# Side-chain recognition between a minibinder and the protease Prp

The target was the ribosomal processing cysteine protease Prp from Alicyclobacillus.

Target sequence: MIRFTVCQSGDNILEFTVTGHSGYGEAGTDIVCAGVSALVYNAVNSCEALLGIELDASDTKDRLYCQVPRAYRSDANVQLLLHSLQFGIEQMAESYPKHVKVKYRQEME

Starting minibinder sequence: MSAFARRSRERLRELARQIISSVDKKDLAELALKNPNVFVLLGLILVANGVDFDEFVRRFERYIEREPDPEVRRRLRFSLDLLKYQAELYRRRR

A model of the two together, with the target as the first chain:
């Protein structure tokens, strides 16, 4: 199960994580993992390439973490790209419900 | 270029190799039916990383030809044609 966890304040996405393994196929042959990875990389790299905004992103073998720097948390273009990512992951979860799950958390302030 | 952008470029190259050499054609076809946009995104990763895109297309066309259900063939053809169109646009911009 791939878990995409998104933390929001109101409608603004502040951070997200990607954890787990889809279980759809073996490592290196898993198209569901590939699709989720491509969506995430495209969104984060688009923020830098198209907007000049570097998100605070890190990845390891088993976990990807990304947060929006404080200065850009309400930037409409960053939020559009991140909501587009969320939409793409939600469609993957609909198509592969046994392998992809989206979790939503609201910032507690 | 950020450190994450450099690492993601390397990971996208590995992903492109995996799609060509290791991912089952049946799994690619299911993705093309369920999520045409993600299928196209993965296909463009092949183009961007210099992986044998023309061979990928030939393999997928052969898979489509063997599909007995005409409606499934039409849907697979749509996804493949969309990818081919987007790959042509990508190549023209370079």
């Amino acid at each position: 199960m791939i878990r995409f966890t998104v933390c929001q304040s109101g409608d603004n996405i502040l951070e997200f994580t990607v954890t787990g393994h889809s279980g759809y196929g073996e490592a290196g042959t898993d198209i569901v993992c590939a699709g989720v990875s491509a969506l995430v990389y495209n969104a984060v790299n688009s923020c830098e390439a198209l907007l000049g905004i570097e998100l605070d992103a890190s990845d390891t073998k088993d976990r990807l973490y990304c947060q929006v720097p404080r200065a850009y948390r309400s930037d409409a273009n960053v939020q559009l790209l991140l909501h587009s990512l969320q939409f793409g992951i939600e469609q993957m979860a609909e198509s592969y419900p046994k392998h992809v799950k989206v979790k939503y958390r609201q910032e507690m302030e | 270029m950020s450190a994450f952008a450099r690492r993601s470029r390397e990971r996208l190259r590995e992903l492109a190799r995996q799609i060509i050499s290791s991912v089952d054609k049946k799994d690619l076809a299911e993705l093309a039916l369920k999520n045409p946009n993600v299928f196209v995104l993965l296909g463009l990763i092949l183009v961007a990383n210099g992986v044998d895109f023309d061979e990928f297309v030939r393999r997928f066309e052969r898979y489509i030809e063997r599909e007995p259900d005409p409606e499934v063939r039409r849907r697979l053809r749509f996804s493949l044609d969309l990818l081919k169109y987007q790959a042509e646009l990508y190549r023209r911009r370079r």

All structures and changes in binding described here were predicted by computation, not measured.

## 1. A5G + R7N

In the starting design, the initial baseline, binder A5 grazed target N45 and E48, while R7 brushed target A57, S58 and D59. Predicted affinity fell sharply, and the changes were dropped. Neither replacement held a steady contact. Glycine and asparagine both favor helices less, so they may have loosened the binder's first helix.

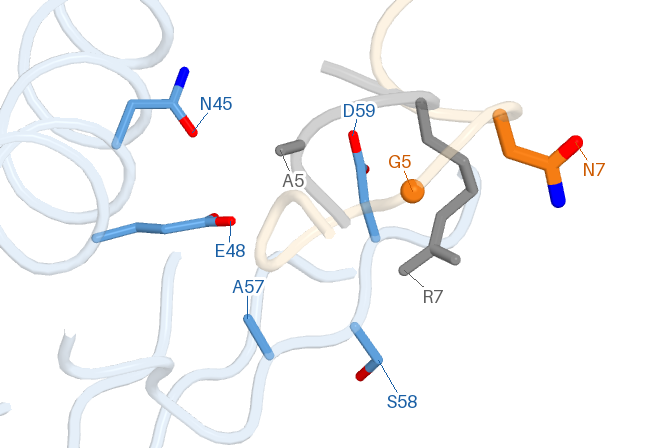
A5G and R7N near target N45, E48 and D59, with old side chains gray, new ones orange and target residues blue. Only one of the repeated predictions is pictured each time, with dashes for its possible hydrogen bonds; the text follows the consensus of the predictions, so the two can differ.

## 2. S2T + Q18F

Binder S2, in the opening loop, hydrogen-bonded to target E48 and touched E54; Q18, in helix 1, met target G28. The modelled interaction was essentially unchanged, and the baseline stood. T2 bonded to target E54 instead of E48, while F18 spread across target G28 through I31 and A34. Binder V23 lost its contacts there, perhaps offsetting the ring's gains.

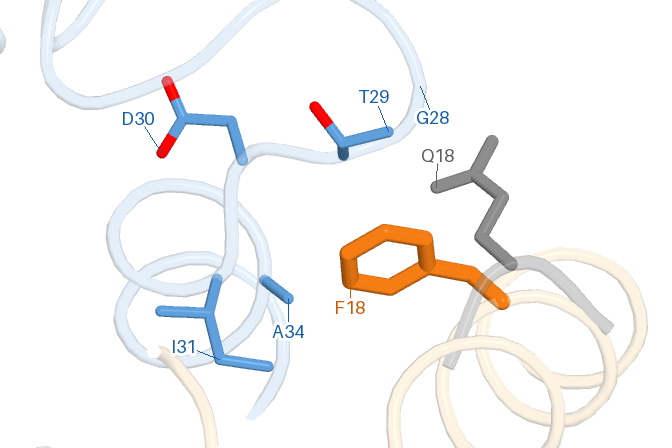
Q18F beside target G28 through I31 and A34.

## 3. S8A + V38F

Binder S8 lay against target Y41 and hydrogen-bonded to N45; V38, in helix 3, rested on target G35, L39 and M92. The calculation strongly disfavored this candidate, which was discarded. A8 could not form serine's bond, F38 gained no partners, and binder R11 lost its salt bridge to target D59. Lost polar contacts, crowding by the ring, or both may explain it.

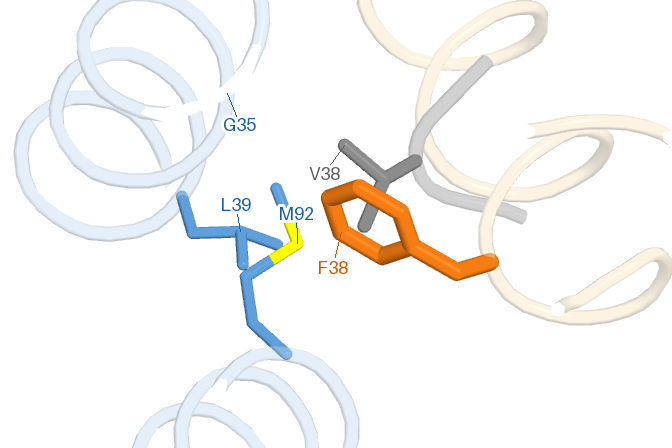
V38F against target G35, L39 and M92.

## 4. F4Y + R11N

In helix 1, binder F4 nestled among target Y41, V44, A57, D59 and L64, while R11 touched Y41 and paired with D59. The modelled interaction became much weaker, leaving the baseline in place. Y4 lost target D59 and L64, and N11 exchanged the salt bridge for a hydrogen bond to target Y41. A hydroxyl may suit this largely nonpolar pocket poorly, though the missing charge could also matter.

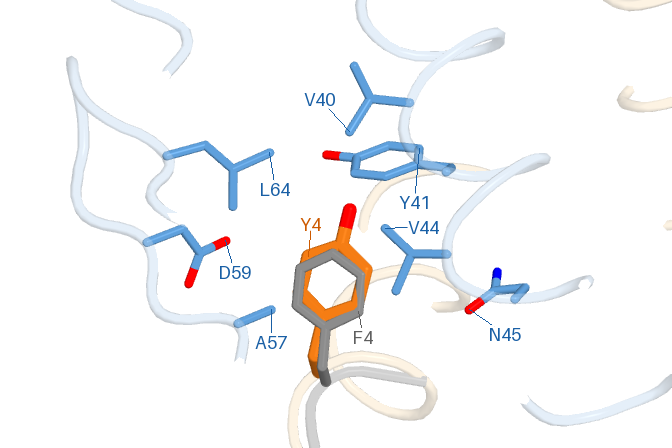
F4Y among target Y41, V44, A57, D59 and L64.

## 5. S8N + V38M

Binder S8 contacted target Y41 and N45, and V38 sat against target G35, L39 and M92. Predicted affinity dropped steeply, and neither change was kept. N8 bonded to target N45 and the Y41 backbone, and M38 retained valine's partners. However, binder F4 lost target Y41 and L64, and binder L31 lost target M92, suggesting that the larger side chains displaced their neighbors.

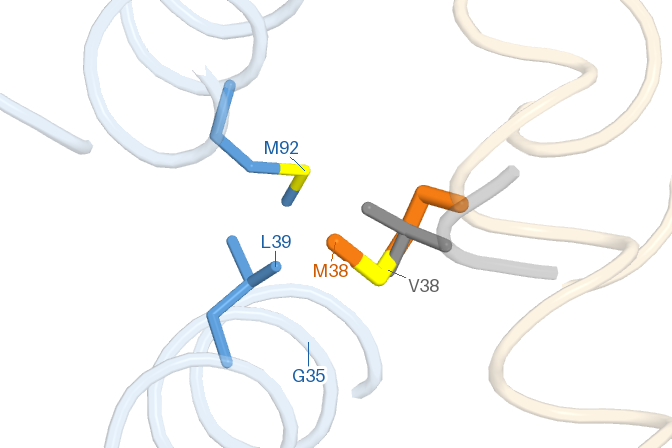
V38M beside target G35, L39 and M92.

## 6. L15F + S22G

Farther along helix 1, binder L15 touched target A34, and S22 touched target T29. The pair was heavily disfavored by the calculation and set aside. Neither new residue maintained contact, and binder S8 lost its bond to target N45. The ring may have fitted poorly, or glycine may have frayed the helix end.

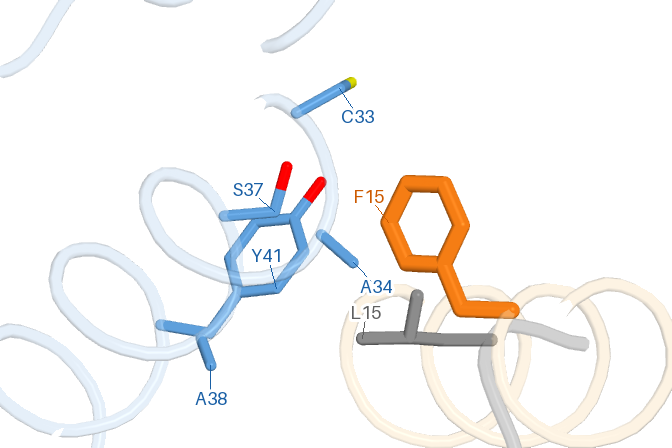
L15F near target A34, S37 and A38.

## 7. L31V + V38N

Binder L31, in helix 2, lay among target I31, M92 and Y96, adjoining the patch under binder V38. Predicted affinity fell far below the baseline, which was retained. The complex could not be modelled reliably, so the new contacts are unknown. Shortening one hydrophobic side chain and making another polar plausibly undermined this nonpolar patch.

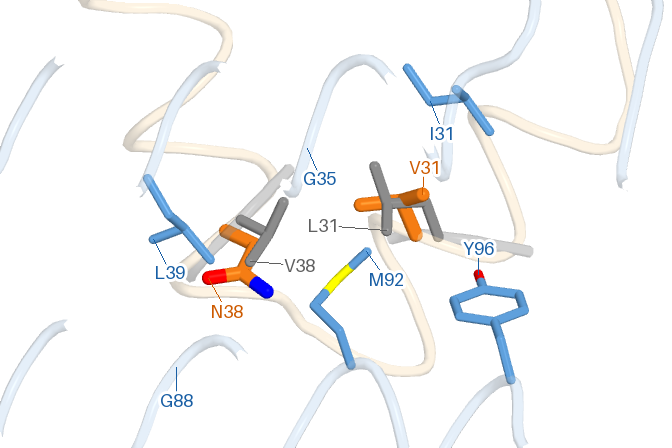
L31V and V38N with target I31, G35, L39, M92 and Y96.

## 8. L12M + Q18M

Binder L12 leaned on target Y41, and Q18 on target G28. The calculation showed no clear preference, so the baseline stayed. Both methionines preserved those contacts, and M18 also reached target T29. Gains by binder R7 at target D59 may have balanced losses elsewhere, including a bond from binder S2 to target E48.

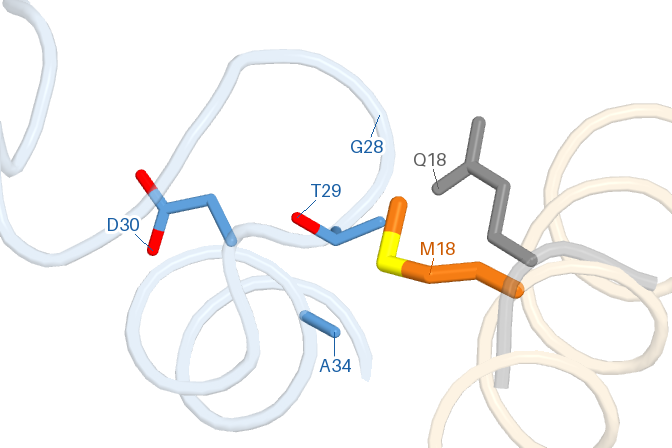
Q18M near target G28, T29, D30 and A34.

## 9. E30P + L31Y

In helix 2, binder E30 hydrogen-bonded to target Y24, and L31 contacted target I31, M92 and Y96. The modelled interaction weakened greatly, and the candidate was abandoned. No dependable binding arrangement emerged. Proline may have disrupted the helix, and tyrosine may have been too bulky for leucine's place.

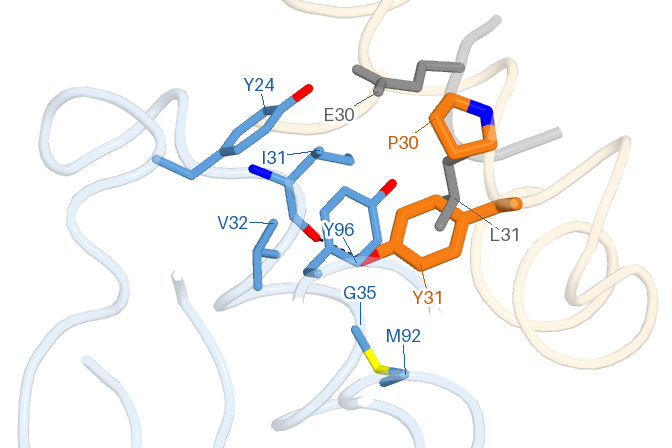
E30P and L31Y with target Y24, I31, M92 and Y96.

## 10. L31M + L42Y

Binder L31 touched target I31, M92 and Y96; L42, in helix 3, covered target I31, A34 and G35. Predicted affinity fell, and the baseline held. M31 kept the same partners, while Y42 hydrogen-bonded to the backbone of target I31 and G35. Binder V38 lost target G35, suggesting that the added bonds came at the cost of close packing.

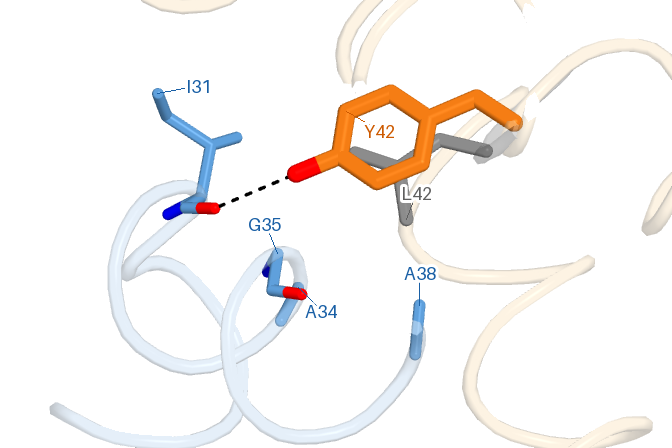
L42Y against target I31, A34, G35 and A38.

## 11. R11M + V23A

Binder R11 contacted target Y41 and D59, while V23, in a loop, touched target T29 and I31. The calculation disfavored these changes, and both were dropped. M11 still met target Y41 but could not form a salt bridge, and A23 held no steady contact. Either loss could have contributed, as could binder F4 slipping from target D59 and L64.

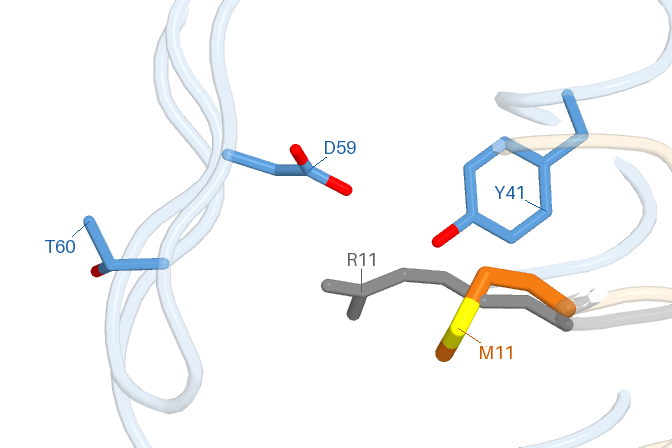
R11M beside target Y41, D59 and T60.

## 12. F4W + L82Q

Binder F4 occupied the pocket of target Y41, V44, A57, D59 and L64; L82, in helix 5, had no lasting target contact. Predicted affinity rose, and this candidate became the baseline. W4 retained the pocket contacts, added target S58 and hydrogen-bonded to N45, while Q82 stayed off the interface. Tryptophan's broader ring and NH donor offer a likely explanation, although the change was not tested alone.

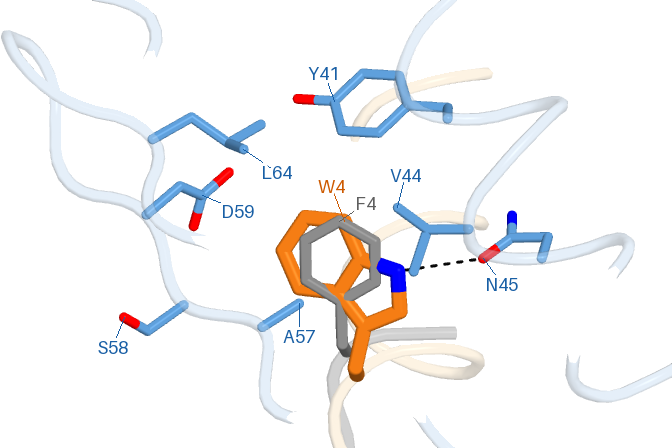
F4W among target Y41, V44, N45, S58 and L64.

## 13. E30Y + K34L

Binder E30 bonded to target Y24; K34 lay along target S95 and Y96, bonding to the S95 backbone. The modelled interaction grew weaker, and neither change was adopted. Y30 touched target Y96 and L34 touched S95, but both hydrogen bonds vanished. Nonpolar contact apparently could not replace them.

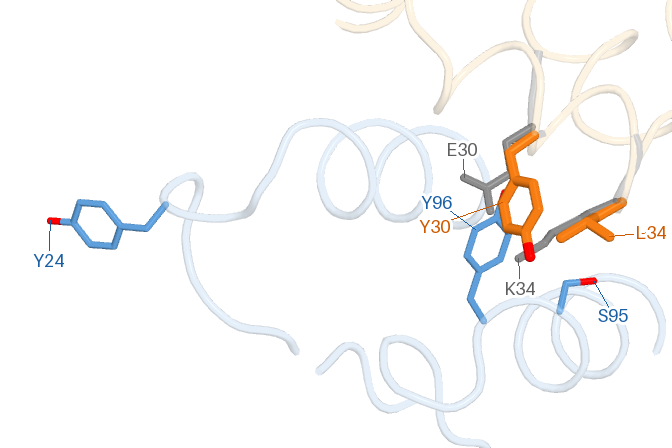
E30Y and K34L near target Y24, S95 and Y96.

## 14. L12M + V23L

Binder L12 rested on target Y41, and V23 on target T29 and I31. Predicted affinity declined, so the baseline remained. M12 kept its partner and L23 added target D30, but binder L42 lost target G35. Since L12M appeared tolerated in candidate 8, crowding by L23 is a plausible but unproven cause.

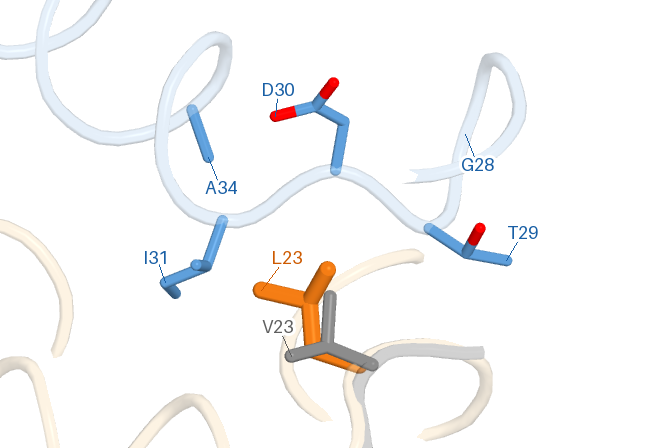
V23L beside target T29, D30 and I31.

## 15. W4F + S22R

Binder W4 filled its pocket and bonded to target N45, while S22 touched target T29. Predicted affinity stayed about level, and the baseline kept W4 and S22. F4 lost target N45, S58 and D59, whereas R22 added target G28. Arginine may have compensated, or tryptophan's advantage may be smaller than candidate 12 suggested.

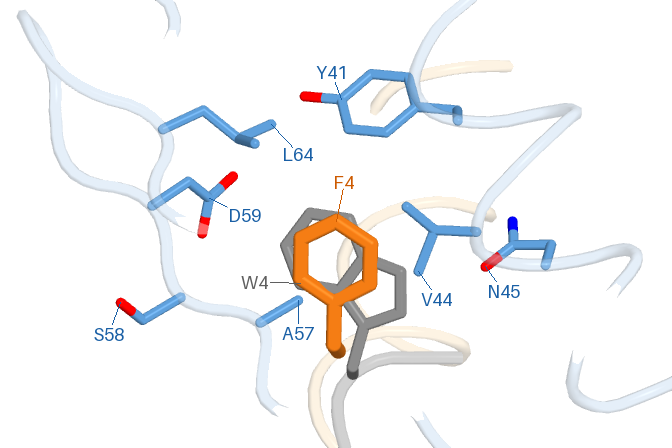
W4F among target Y41, N45, S58, D59 and L64.

## 16. L15I + Q18Y

Binder L15 contacted target A34, and Q18 reached target G28. The calculation favored this pair, and both changes were carried forward. I15 stayed on target A34, while Y18 covered target T29, D30, I31 and A34 and hydrogen-bonded to the I31 backbone. Binder S2 and V23 gave up some contacts. The new bond, absent with F18 in candidate 2, may explain the gain, though I15 could have contributed.

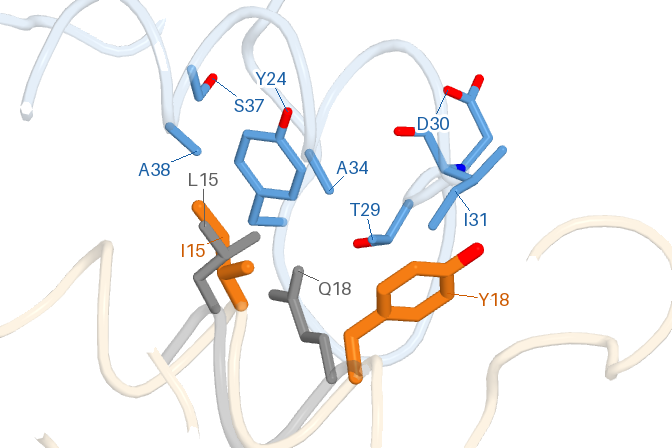
L15I and Q18Y with target T29, D30, I31 and A34.

## The resulting design

Candidate 16 was the best overall, carrying F4W + L15I + Q18Y + L82Q. Its predicted affinity exceeded that of the starting design, and its interface was modelled with confidence.

Final sequence: MSAWARRSRERLREIARYIISSVDKKDLAELALKNPNVFVLLGLILVANGVDFDEFVRRFERYIEREPDPEVRRRLRFSLDQLKYQAELYRRRR

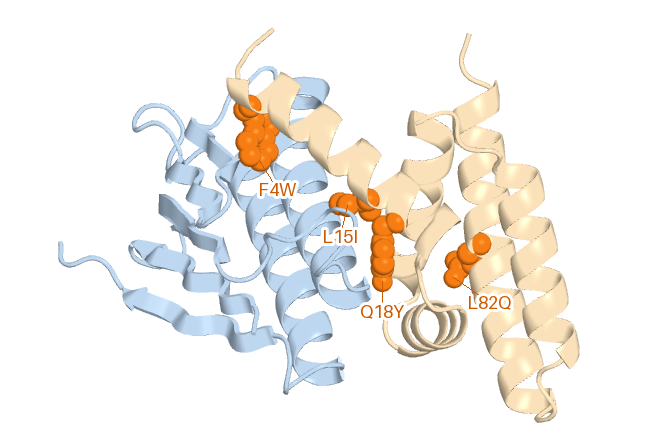
The final complex, with the target pale blue, the binder pale orange and side chains that differ from the start as orange spheres.

## What Prp wants from a binder

Along helix 1, the predictions favored aromatic residues that also form hydrogen bonds: tryptophan at binder position 4, by target Y41 and N45, and tyrosine at 18, over target T29 through A34. Each arrived with another change, so their individual value is inferred. Between them, the favored design had a small polar S8, aliphatic L12 and I15, and arginines at 7 and 11, although the R11 salt bridge was absent from the final model.

Binder L31, V38, L41, L42 and I45 supplied aliphatic packing against the target surface formed by I31, A34, G35, A38, L39 and M92. At its edge, binder K34 and N35 provided hydrogen bonds to target S95.

The calculation disfavored candidates that put glycine or proline into the contacting helices, placed rings at binder positions 15, 31, 38 or 42, altered the size or polarity of V23 or V38, or removed the polar groups at 8, 11 or 34. Additional hydrogen bonds did not rescue predicted affinity when neighboring hydrophobic contacts in the main patch or pocket were lost.